Q: What is the target, and where does the binder sit on it?
The target is:
MKKVSHPLKVGMQGAAVVRLHDALQLCLDLGVLLAESPRGRAQFALALAHDRARALYGDATATLVDRFQGERRLLINGEVDAAVADALNELMRGWDSATLH
The starting binder is:
QVQLVESGGGLVQAGGSLRLSCAASGRTPFIYAMGWFRQAPGKEREFVAAIITSDGSTYYADSVKGRFTISRDNAKNTVYLQMNSLKPEDTAVYYCAALTYETDEVDSESFYLYWGQGTQVTVSS

Predicted starting complex, target first:
Amino acid sequence: MKKVSHPLKVGMQGAAVVRLHDALQLCLDLGVLLAESPRGRAQFALALAHDRARALYGDATATLVDRFQGERRLLINGEVDAAVADALNELMRGWDSATLH
Amino acid sequence: QVQLVESGGGLVQAGGSLRLSCAASGRTPFIYAMGWFRQAPGKEREFVAAIITSDGSTYYADSVKGRFTISRDNAKNTVYLQMNSLKPEDTAVYYCAALTYETDEVDSESFYLYWGQGTQVTVSS
């Protein structure tokens, strides 16, 4: 997967935001986000797909970033800074290493 | 950014009433439930009440049933906690919280992502 860049925030659009969407979708698929709620993961997967179709950092995207920040004890502001991007990129790198190529 | 701001706390004599308010501002997507929690000195934070935004269903801790009423005003993005027949054991910091996905466990604080800074309620005997 391509790396997540920073900064990113609500209202931004484009390929960099779609890379964030794909990283967040991976977190939902793996149960990294909302591990306790399969129903919540399904609800957010639909909302995230709507943001992704528009390549938009929308409210669903920002809420999932908030959740990621909270679970990692980061400042919860719904924005992708260096810390959020680094954590996502590290997680994706670990996933890529775990798959056979 | 999502912000929750509580107000309405204060000092009141036992048997009295207070009304707490919680205004949600900023981004407020996917709010499934709004809840109130409280923490007395030296105790763990505990559930007080919650309201489901879609249908208005309410939930209460046993210790407050019949005395406290949670309600909401969707037009103002505001949730209220009417506290009647207050007792000294109701003394605590009261926190508003928001839950962003459907769950059957609206009384579990671990599911609430957004929290206010709290408002002090003191009930004197």
């Amino acid at each position: 997967m391509k790396k997540v860049s920073h900064p990113l925030k609500v209202g931004m659009q484009g390929a960099a935001v779609v890379r964030l969407h794909d990283a967040l979708q991976l977190c939902l698929d793996l149960g990294v986000l909302l591990a306790e709620s399969p129903r919540g993961r399904a609800q957010f997967a639909l909302a995230l797909a709507h943001d992704r179709a528009r390549a938009l950092y929308g409210d669903a995207t920002a809420t999932l970033v908030d959740r990621f920040q909270g679970e990692r004890r980061l400042l919860i502001n719904g924005e992708v800074d260096a810390a959020v991007a680094d954590a996502l990129n590290e997680l994706m790198r670990g996933w890529d290493s775990a798959t056979l190529h | 950014q999502v912000q929750l701001v509580e107000s309405g706390g204060g000092l009141v004599q036992a048997g009295g009433s207070l009304r707490l308010s919680c205004a949600a501002s900023g981004r407020t997507p996917f709010i499934y439930a709004m809840g109130w929690f409280r923490q007395a000195p030296g105790k763990e934070r505990e559930f007080v009440a919650a309201i489901i935004t879609s249908d208005g269903s309410t939930y209460y801790a046993d210790s407050v049933k019949g005395r406290f009423t949670i309600s909401r005003d969707n037009a103002k993005n505001t949730v209220y906690l009417q506290m009647n027949s207050l007792k000294p054991e109701d003394t605590a910091v009261y926190y508003c919280a928001a839950l962003t996905y459907e769950t059957d466990e609206v009384d579990s604080e671990s599911f609430y992502l957004y929290w206010g800074q709290g408002t002090q309620v003191t009930v004197s005997s």

A: The target is a Fis family transcriptional regulator from the bacterium Caballeronia terrestris, possibly only one domain of it. The binder is a nanobody, numbered here sequentially along its chain. Its modelled site combines target helices, which supply Arg39, Gln43, Phe44, Ala47, Asp59, Ala62, Asp66 and Arg67, with loops that supply Leu34, Glu36, Ser37 and Asn77. It is a greasy patch ringed by charge. The binder reaches it mainly with CDR1 and CDR3. All of this, structures and verdicts on binding alike, is computed; no laboratory measurement supports it.

Q: Start with p.Leu113Val, late in CDR3. The binder's Leu113 packs against the target's Asp66 and Arg67. Is this replacement likely to strengthen binding?

A: No, it probably weakens it, so the starting design remains the current lead. The model gives no trustworthy placement for this variant, so new contacts can't be read. A plausible reason is size: valine is shorter than leucine and offers less surface for packing.

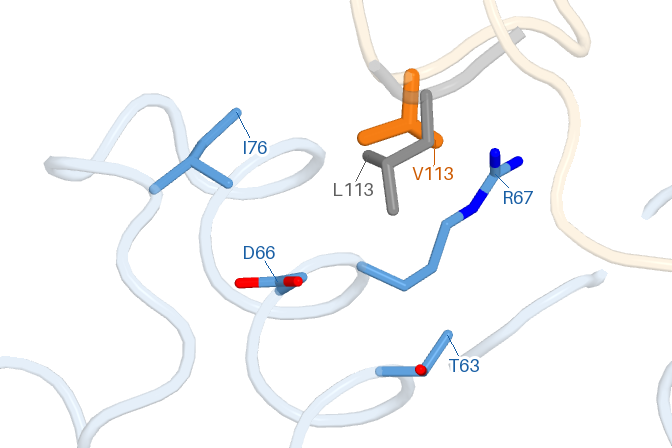
Close-up of p.Leu113Val near target residues Thr63, Asp66, Arg67 and Ile76, with the old side chain gray, the new one orange and the target blue. Only one of the repeated predictions is pictured each time, with dashes for its possible hydrogen bonds; the discussion ignores those that don't recur across predictions.

Q: Now four replacements together: p.Arg27Phe in CDR1, and p.Tyr101Leu, p.Glu102Trp and p.Phe111His in CDR3. Arg27 forms a salt bridge with target Asp66; Tyr101 packs around Leu34, Ser37, Gly40 and Phe44 and hydrogen-bonds Glu36; Glu102 pairs with Arg39 and hydrogen-bonds Gln43; Phe111 packs on Glu36. What would you expect if they were applied to the binder and tested against the target?

A: Expect weaker binding, likely; the current lead is unchanged. The predicted pose is too uncertain to show what the new side chains touch. The set gives up two charged partners for acidic and basic target residues, which may contribute, but nothing here separates the four effects.

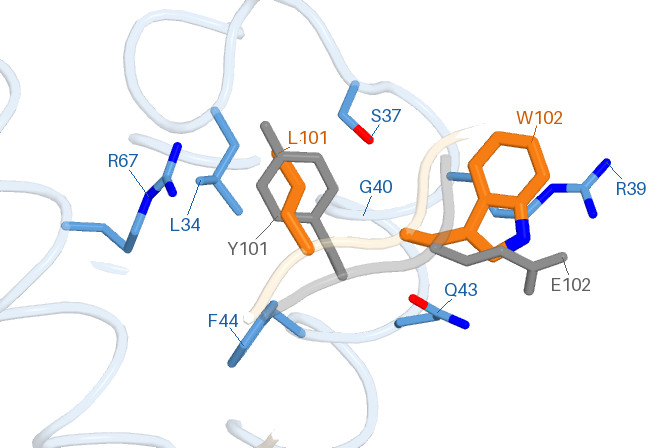
Close-up of p.Tyr101Leu and p.Glu102Trp near target residues Leu34, Ser37, Arg39, Gly40, Gln43, Phe44 and Arg67.

Q: Take position 102 alone, with p.Glu102Ser. Glu102 has a salt bridge to target Arg39 and hydrogen bonds to Gln43, one of them through its backbone. Would this variant be a stronger or a weaker candidate for binding the target?

A: Neither; it seems equivalent by prediction, and the lead stays as it was. Ser102 keeps only the backbone hydrogen bond to Gln43, and the binder's Pro29 loses its packing on Asp59. The Glu102 charge may be partly redundant, since the binder's Asp104 also pairs with Arg39.

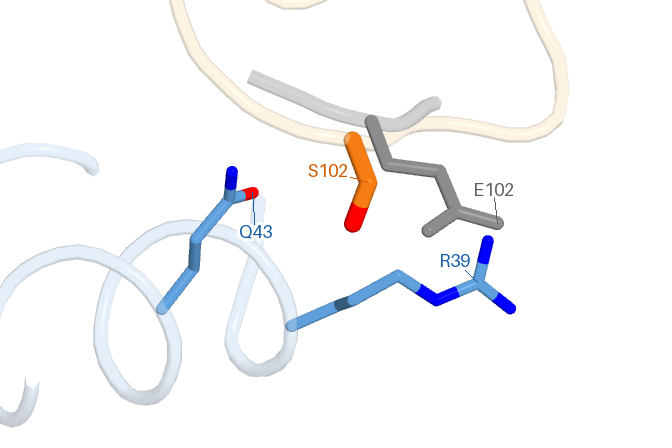
Close-up of p.Glu102Ser near target residues Arg39 and Gln43.

Q: Another group of four: p.Pro29Ser in CDR1, with p.Glu102Phe, p.Glu105Asp and p.Phe111Asn in CDR3. Pro29 packs on target Asp59, Glu102 engages Arg39 and Gln43 as before, Glu105 has no steady contact, and Phe111 packs on Glu36. Is the variant worth synthesizing if my goal is tighter binding?

A: Yes, likely worth it: the predicted gain is large, and all four replacements carry forward in a new current lead. Phe102 now packs on Arg39 and Gln43, while its backbone hydrogen-bonds Ser37 and Gln43. Asn111 makes a backbone hydrogen bond to Arg67. Ser29 only grazes Asp59, and Asp105 still lacks a steady contact. Elsewhere, Arg27 gains packing on Asp59, and Tyr101 gains Arg67 but loses its hydrogen bond to Glu36. The broad aromatic face of Phe102 may help, though the credit belongs to the group.

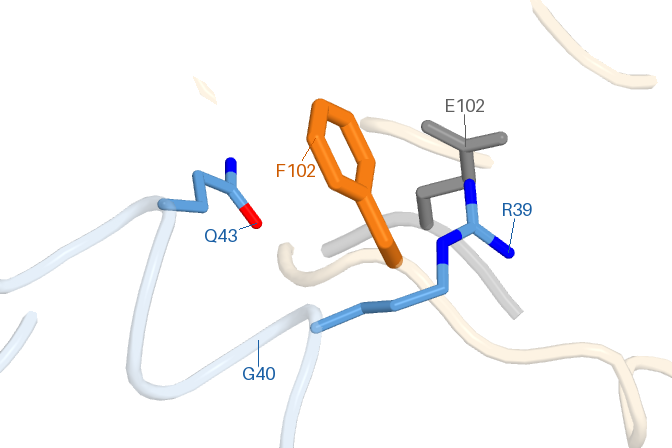
Close-up of p.Glu102Phe near target residues Arg39, Gly40 and Gln43.

Q: On that lead, consider p.Asn111Asp. Asn111 holds target Arg67 through a backbone hydrogen bond. In terms of binding, is this variant an improvement or a regression over the current lead?

A: A regression, by prediction, so Asn111 stays. Asp111 keeps the same backbone hydrogen bond, so that contact can't explain the drop. The likelier cause is charge: the new acid sits near the target's Glu36, and like charges repel.

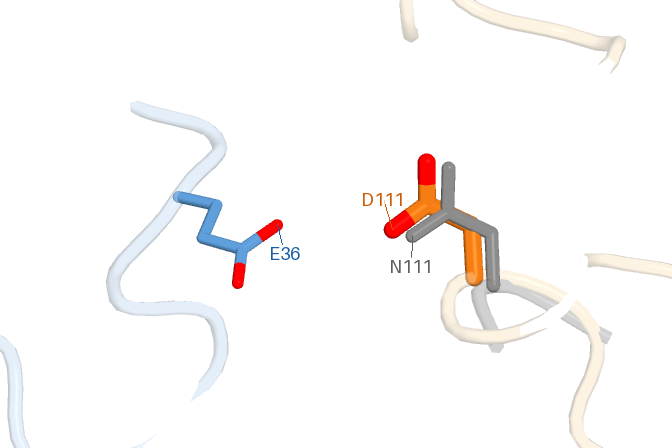
Close-up of p.Asn111Asp near target residue Glu36.

Q: Next door is p.Ser110Thr. Ser110 comes only marginally close to target Arg67. Is this replacement likely to strengthen binding?

A: No, probably neutral, and the lead keeps Ser110. Thr110 is just as marginal to Arg67. One extra methyl group at a position with so little contact would be expected to change little.

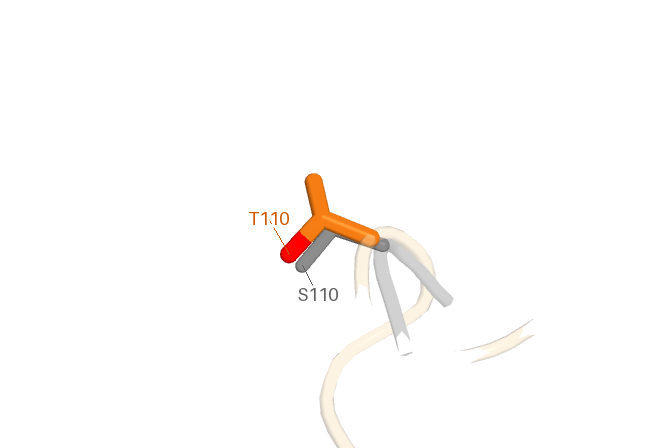
Close-up of p.Ser110Thr, with no target residue near enough to be drawn.

Q: What would you expect if p.Phe30Leu, in CDR1, were applied to the binder and then tested? Phe30 packs into a cluster of target Phe44, Ala47, Asp59 and Ala60.

A: Expect weaker binding, likely; Phe30 is retained. Leu30 still packs on Phe44, Asp59 and Ala60 but no longer reaches Ala47. It is greasy like phenylalanine, yet smaller and not aromatic, so it probably fills the cluster less well.

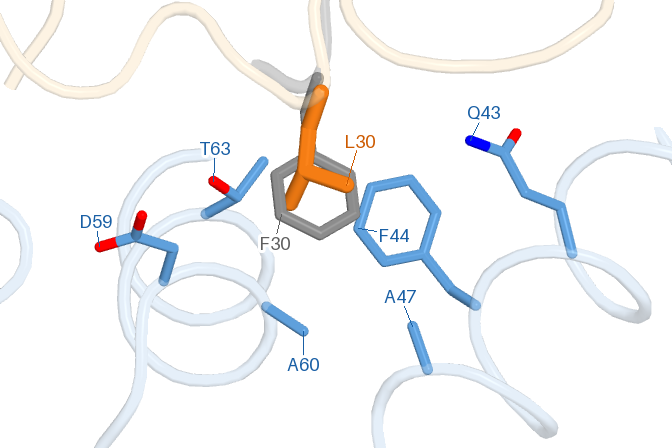
Close-up of p.Phe30Leu near target residues Gln43, Phe44, Ala47, Asp59, Ala60 and Thr63.

Q: At the end of CDR3, Tyr114 both packs on target Asp66 and hydrogen-bonds it. Would the p.Tyr114Gly variant be a stronger or a weaker candidate?

A: Weaker, it seems from the model, so the lead keeps Tyr114. Gly114 has no steady contact with the target. Gln1 also loses its packing on Asn77, and Leu113 its packing on Asp66. Glycine has no side chain to replace either the ring or the hydroxyl, which probably accounts for much of the loss.

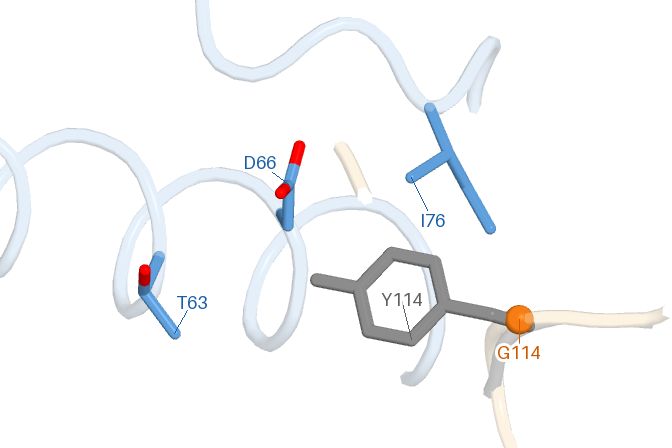
Close-up of p.Tyr114Gly near target residues Thr63, Asp66 and Ile76.

Q: Back in CDR1, Arg27 forms a salt bridge with target Asp66 and packs on Asp59 and Ala62. Is the p.Arg27Val variant worth synthesizing if I want tighter binding?

A: Probably not; predicted binding looks unchanged, and Arg27 remains in the lead. Val27 keeps only the packing on Asp59. Other binder residues pick up hydrogen bonds, though: Gln1 to Asp66 through its backbone, Ser29 to Asp59, and Tyr101 to Glu36. These may offset the lost charge pair.

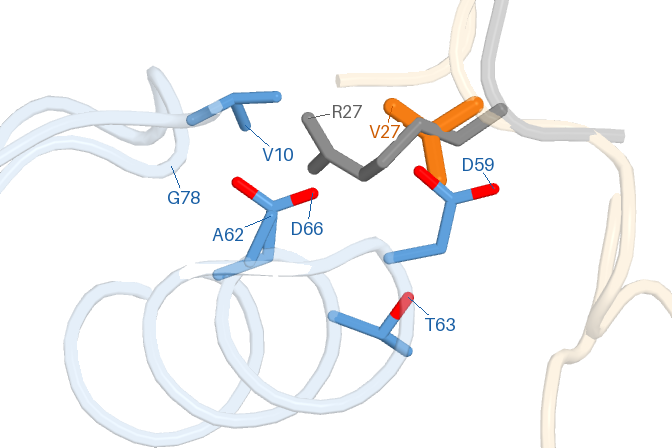
Close-up of p.Arg27Val near target residues Val10, Asp59, Ala62, Thr63, Asp66 and Gly78.

Q: Return to Phe30, packed on target Phe44, Ala47, Asp59 and Ala60, and make it polar with p.Phe30Asn. Is that an improvement or a regression over the current lead?

A: A regression, and a large one by prediction; the lead is unchanged. The model no longer settles on a dependable pose, so no contacts can be assigned to Asn30. A small polar side chain is probably a poor substitute for an aromatic ring in a mostly greasy cluster.

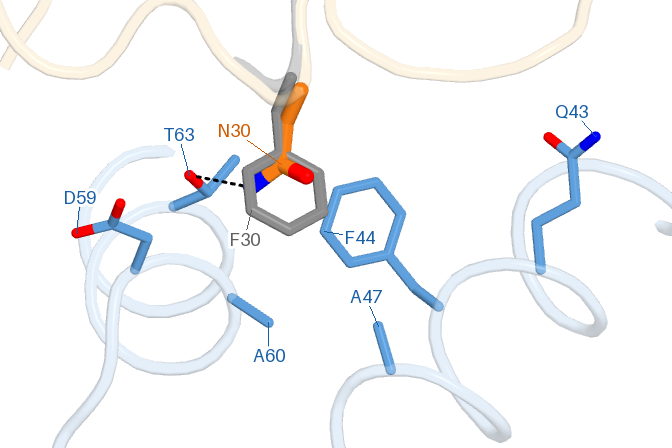
Close-up of p.Phe30Asn near target residues Gln43, Phe44, Ala47, Asp59, Ala60 and Thr63.

Q: Now four in CDR3: p.Thr100Ser, p.Phe102Leu, p.Leu113Phe and p.Tyr114Leu. In earlier models Thr100 packs on target Thr63. Phe102 covers Arg39 and Gln43, Leu113 packs on Asp66, Arg67, Gly70 and Ile76, and Tyr114 engages Asp66. Is this combination likely to strengthen binding?

A: No, it probably weakens it severely, and none of the four is adopted. The complex can't be placed reliably, so the new contacts are unknown. Losing the Tyr114 hydroxyl, which can hydrogen-bond, may be part of it, but the variant can't assign blame among its replacements.

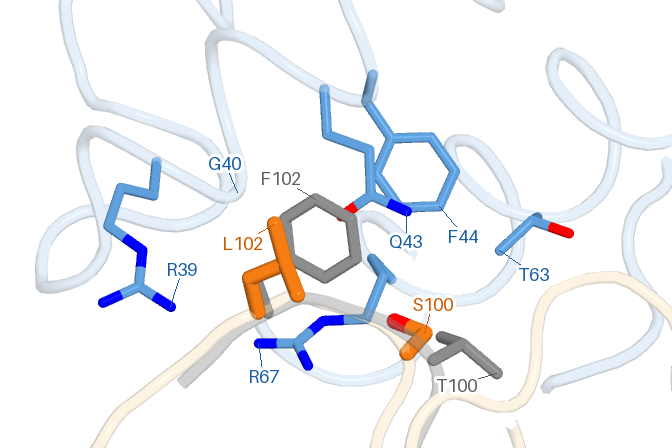
Close-up of p.Thr100Ser and p.Phe102Leu near target residues Arg39, Gly40, Gln43, Phe44, Thr63 and Arg67.

Q: What would you expect from p.Phe30Tyr, p.Asp104Trp, p.Leu113His and p.Tyr114His together? Phe30 fills the cluster around target Phe44, Asp104 pairs with Arg39, Leu113 packs around Arg67 and Ile76, and Tyr114 holds Asp66.

A: Expect much weaker binding, likely; the lead stands. Again there is no pose firm enough to read. Replacing Asp104 removes a negative charge facing Arg39, a plausible contributor, but the four changes remain entangled.

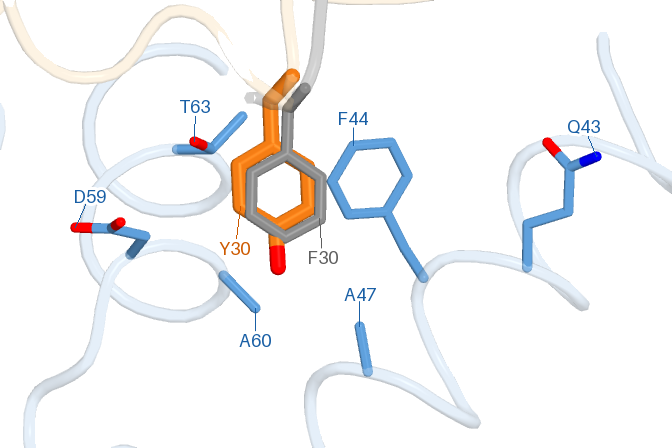
Close-up of p.Phe30Tyr near target residues Gln43, Phe44, Ala47, Asp59, Ala60 and Thr63.

Q: Another set combines p.Ile31Thr in CDR1 with p.Tyr101Asp, p.Phe102Val and p.Leu113Val in CDR3. Ile31 has no steady target contact; Tyr101 packs on Leu34, Ser37, Phe44 and Arg67; Phe102 and Leu113 pack as before. Is the variant a stronger or a weaker candidate?

A: Weaker, it seems by prediction, so the lead is kept. Asp101 gains a salt bridge with Arg67 and a hydrogen bond to Ser37, but packs only on Gly40. Val102 retains just a backbone hydrogen bond to Gln43, and Val113 packs only on Arg67. Thr31 touches nothing steadily. Gln1, Ser29 and Phe30 each gain a contact. The new polar links probably don't repay the lost packing, though the share of each replacement is unknown.

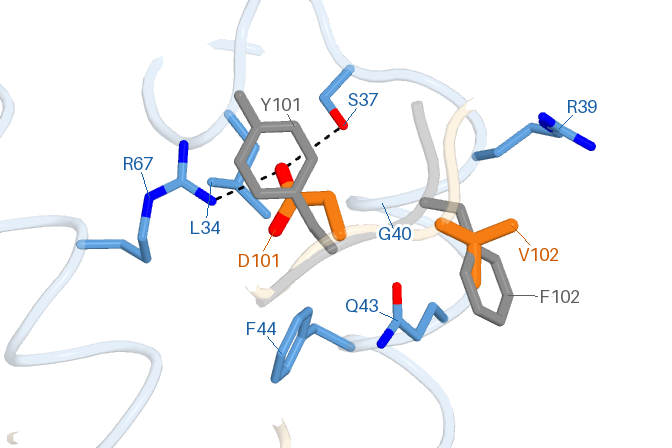
Close-up of p.Tyr101Asp and p.Phe102Val near target residues Leu34, Ser37, Arg39, Gly40, Gln43, Phe44 and Arg67.

Q: Consider CDR2, with p.Ser54Asp. Ser54 has no steady contact with the target. Is this variant worth synthesizing for tighter binding?

A: Yes, likely worth it; the model predicts a plain gain, and Asp54 joins the current lead. It has no steady target contact either, so the contacts don't explain the result.

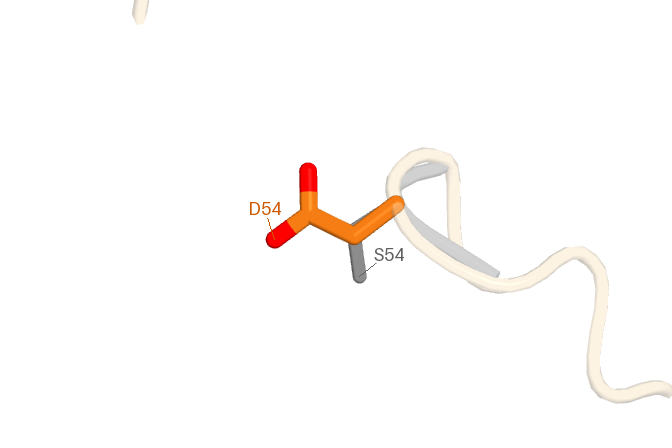
Close-up of p.Ser54Asp, with no target residue near enough to be drawn.

Q: Test p.Ile31Thr by itself on this lead. Ile31 still touches nothing steadily. Improvement or regression?

A: An improvement, and a large one by prediction; Thr31 is carried forward. It makes no steady contact itself, but nearby contacts shift. Ser29 hydrogen-bonds target Asp59, Thr103 hydrogen-bonds Glu36, and Tyr101 packs on Glu36. The effect may therefore be indirect, though the contacts don't show how.

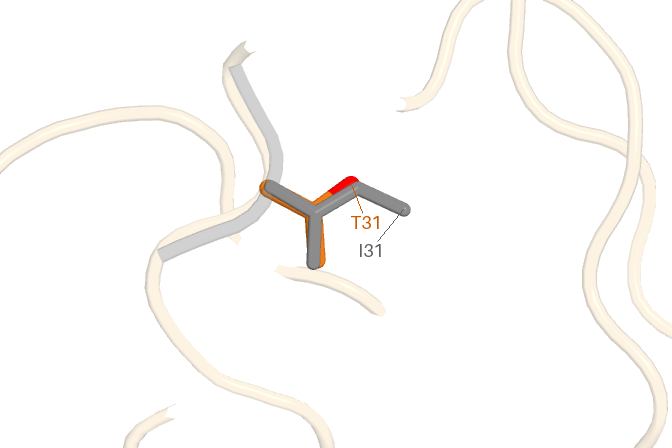
Close-up of p.Ile31Thr, with no target residue near enough to be drawn.

Q: Revisit p.Leu113Val on the new lead, where Leu113 packs on target Asp66, Arg67 and Ile76. Is it likely to strengthen binding here?

A: No, it probably weakens it greatly, and Leu113 stays. Val113 still packs on Arg67 and Ile76 but loses Asp66. Thr100 gains packing on Thr63 and Tyr101 a hydrogen bond to Arg67, while hydrogen bonds from Ser29 to Asp59 and from Thr103 and Asn111 to Glu36 disappear. The shorter side chain probably supports this edge less well.

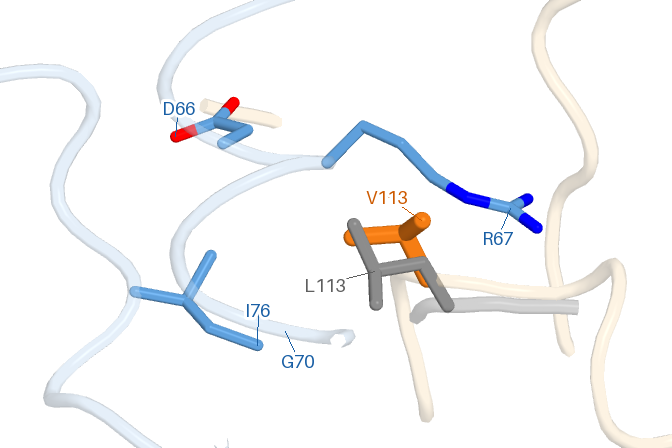
Close-up of p.Leu113Val near target residues Asp66, Arg67, Gly70 and Ile76.

Q: Then p.Ser29Asn and p.Phe30Tyr in CDR1, with p.Phe102Lys and p.Tyr114Val in CDR3. Ser29 hydrogen-bonds target Asp59, Phe30 fills the Phe44 cluster, Phe102 packs on Arg39 and Gln43, and Tyr114 holds Asp66. What would you expect?

A: Expect far weaker binding, likely; all four are left out. No reliable pose emerges. Lys102 would bring positive charge toward Arg39, a likely penalty, but the replacements can't be judged separately.

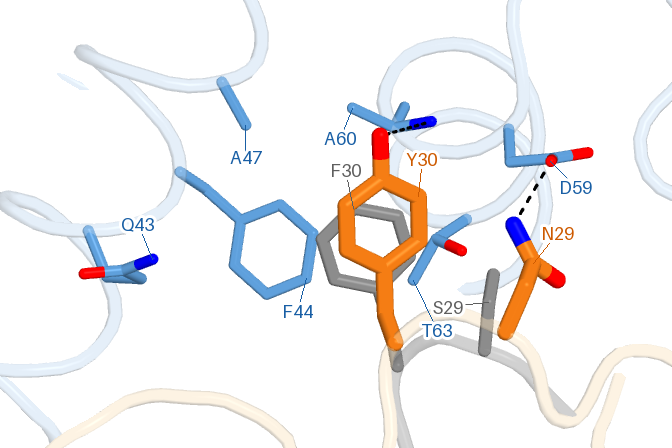
Close-up of p.Ser29Asn and p.Phe30Tyr near target residues Gln43, Phe44, Ala47, Asp59, Ala60 and Thr63.

Q: Which design is best overall, and what does it carry?

A: The best is the lead that gained Thr31, predicted to bind far better than the start. It carries Ser29, Thr31, Asp54, Phe102, Asp105 and Asn111.
The final sequence is:
QVQLVESGGGLVQAGGSLRLSCAASGRTSFTYAMGWFRQAPGKEREFVAAIITDDGSTYYADSVKGRFTISRDNAKNTVYLQMNSLKPEDTAVYYCAALTYFTDDVDSESNYLYWGQGTQVTVSS

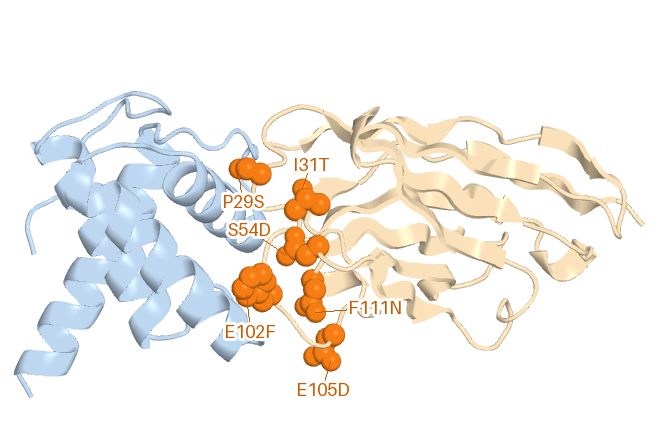
The whole final complex, target pale blue and binder pale orange, with side chains that differ from the start shown as orange spheres.

Q: What does this target want from a binder?

A: The predictions favor phenylalanine at position 30, packed among Phe44, Ala47, Asp59 and Ala60: leucine is weaker, asparagine much weaker, and tyrosine appears only in failing groups. They favor leucine at 113, since valine alone loses ground on two different leads. Tyrosine suits 114, where it can both pack on and hydrogen-bond Asp66; glycine alone is worse.

Phe102, lying on Arg39 and Gln43, looks favorable, but it arrived with three other changes, and its replacements were tried only in groups. Tyr101 and Asp104 also look worth keeping, with the same caution. At 111, uncharged asparagine is preferred to aspartate near Glu36. Arg27 seems replaceable by valine despite its salt bridge, and Ser110 tolerates threonine.

Thr31 and Asp54 are predicted to help without steady contacts, so positions beyond the direct interface deserve testing too. What to avoid is trimming the greasy anchors, placing a polar side chain at 30, or adding negative charge beside Glu36.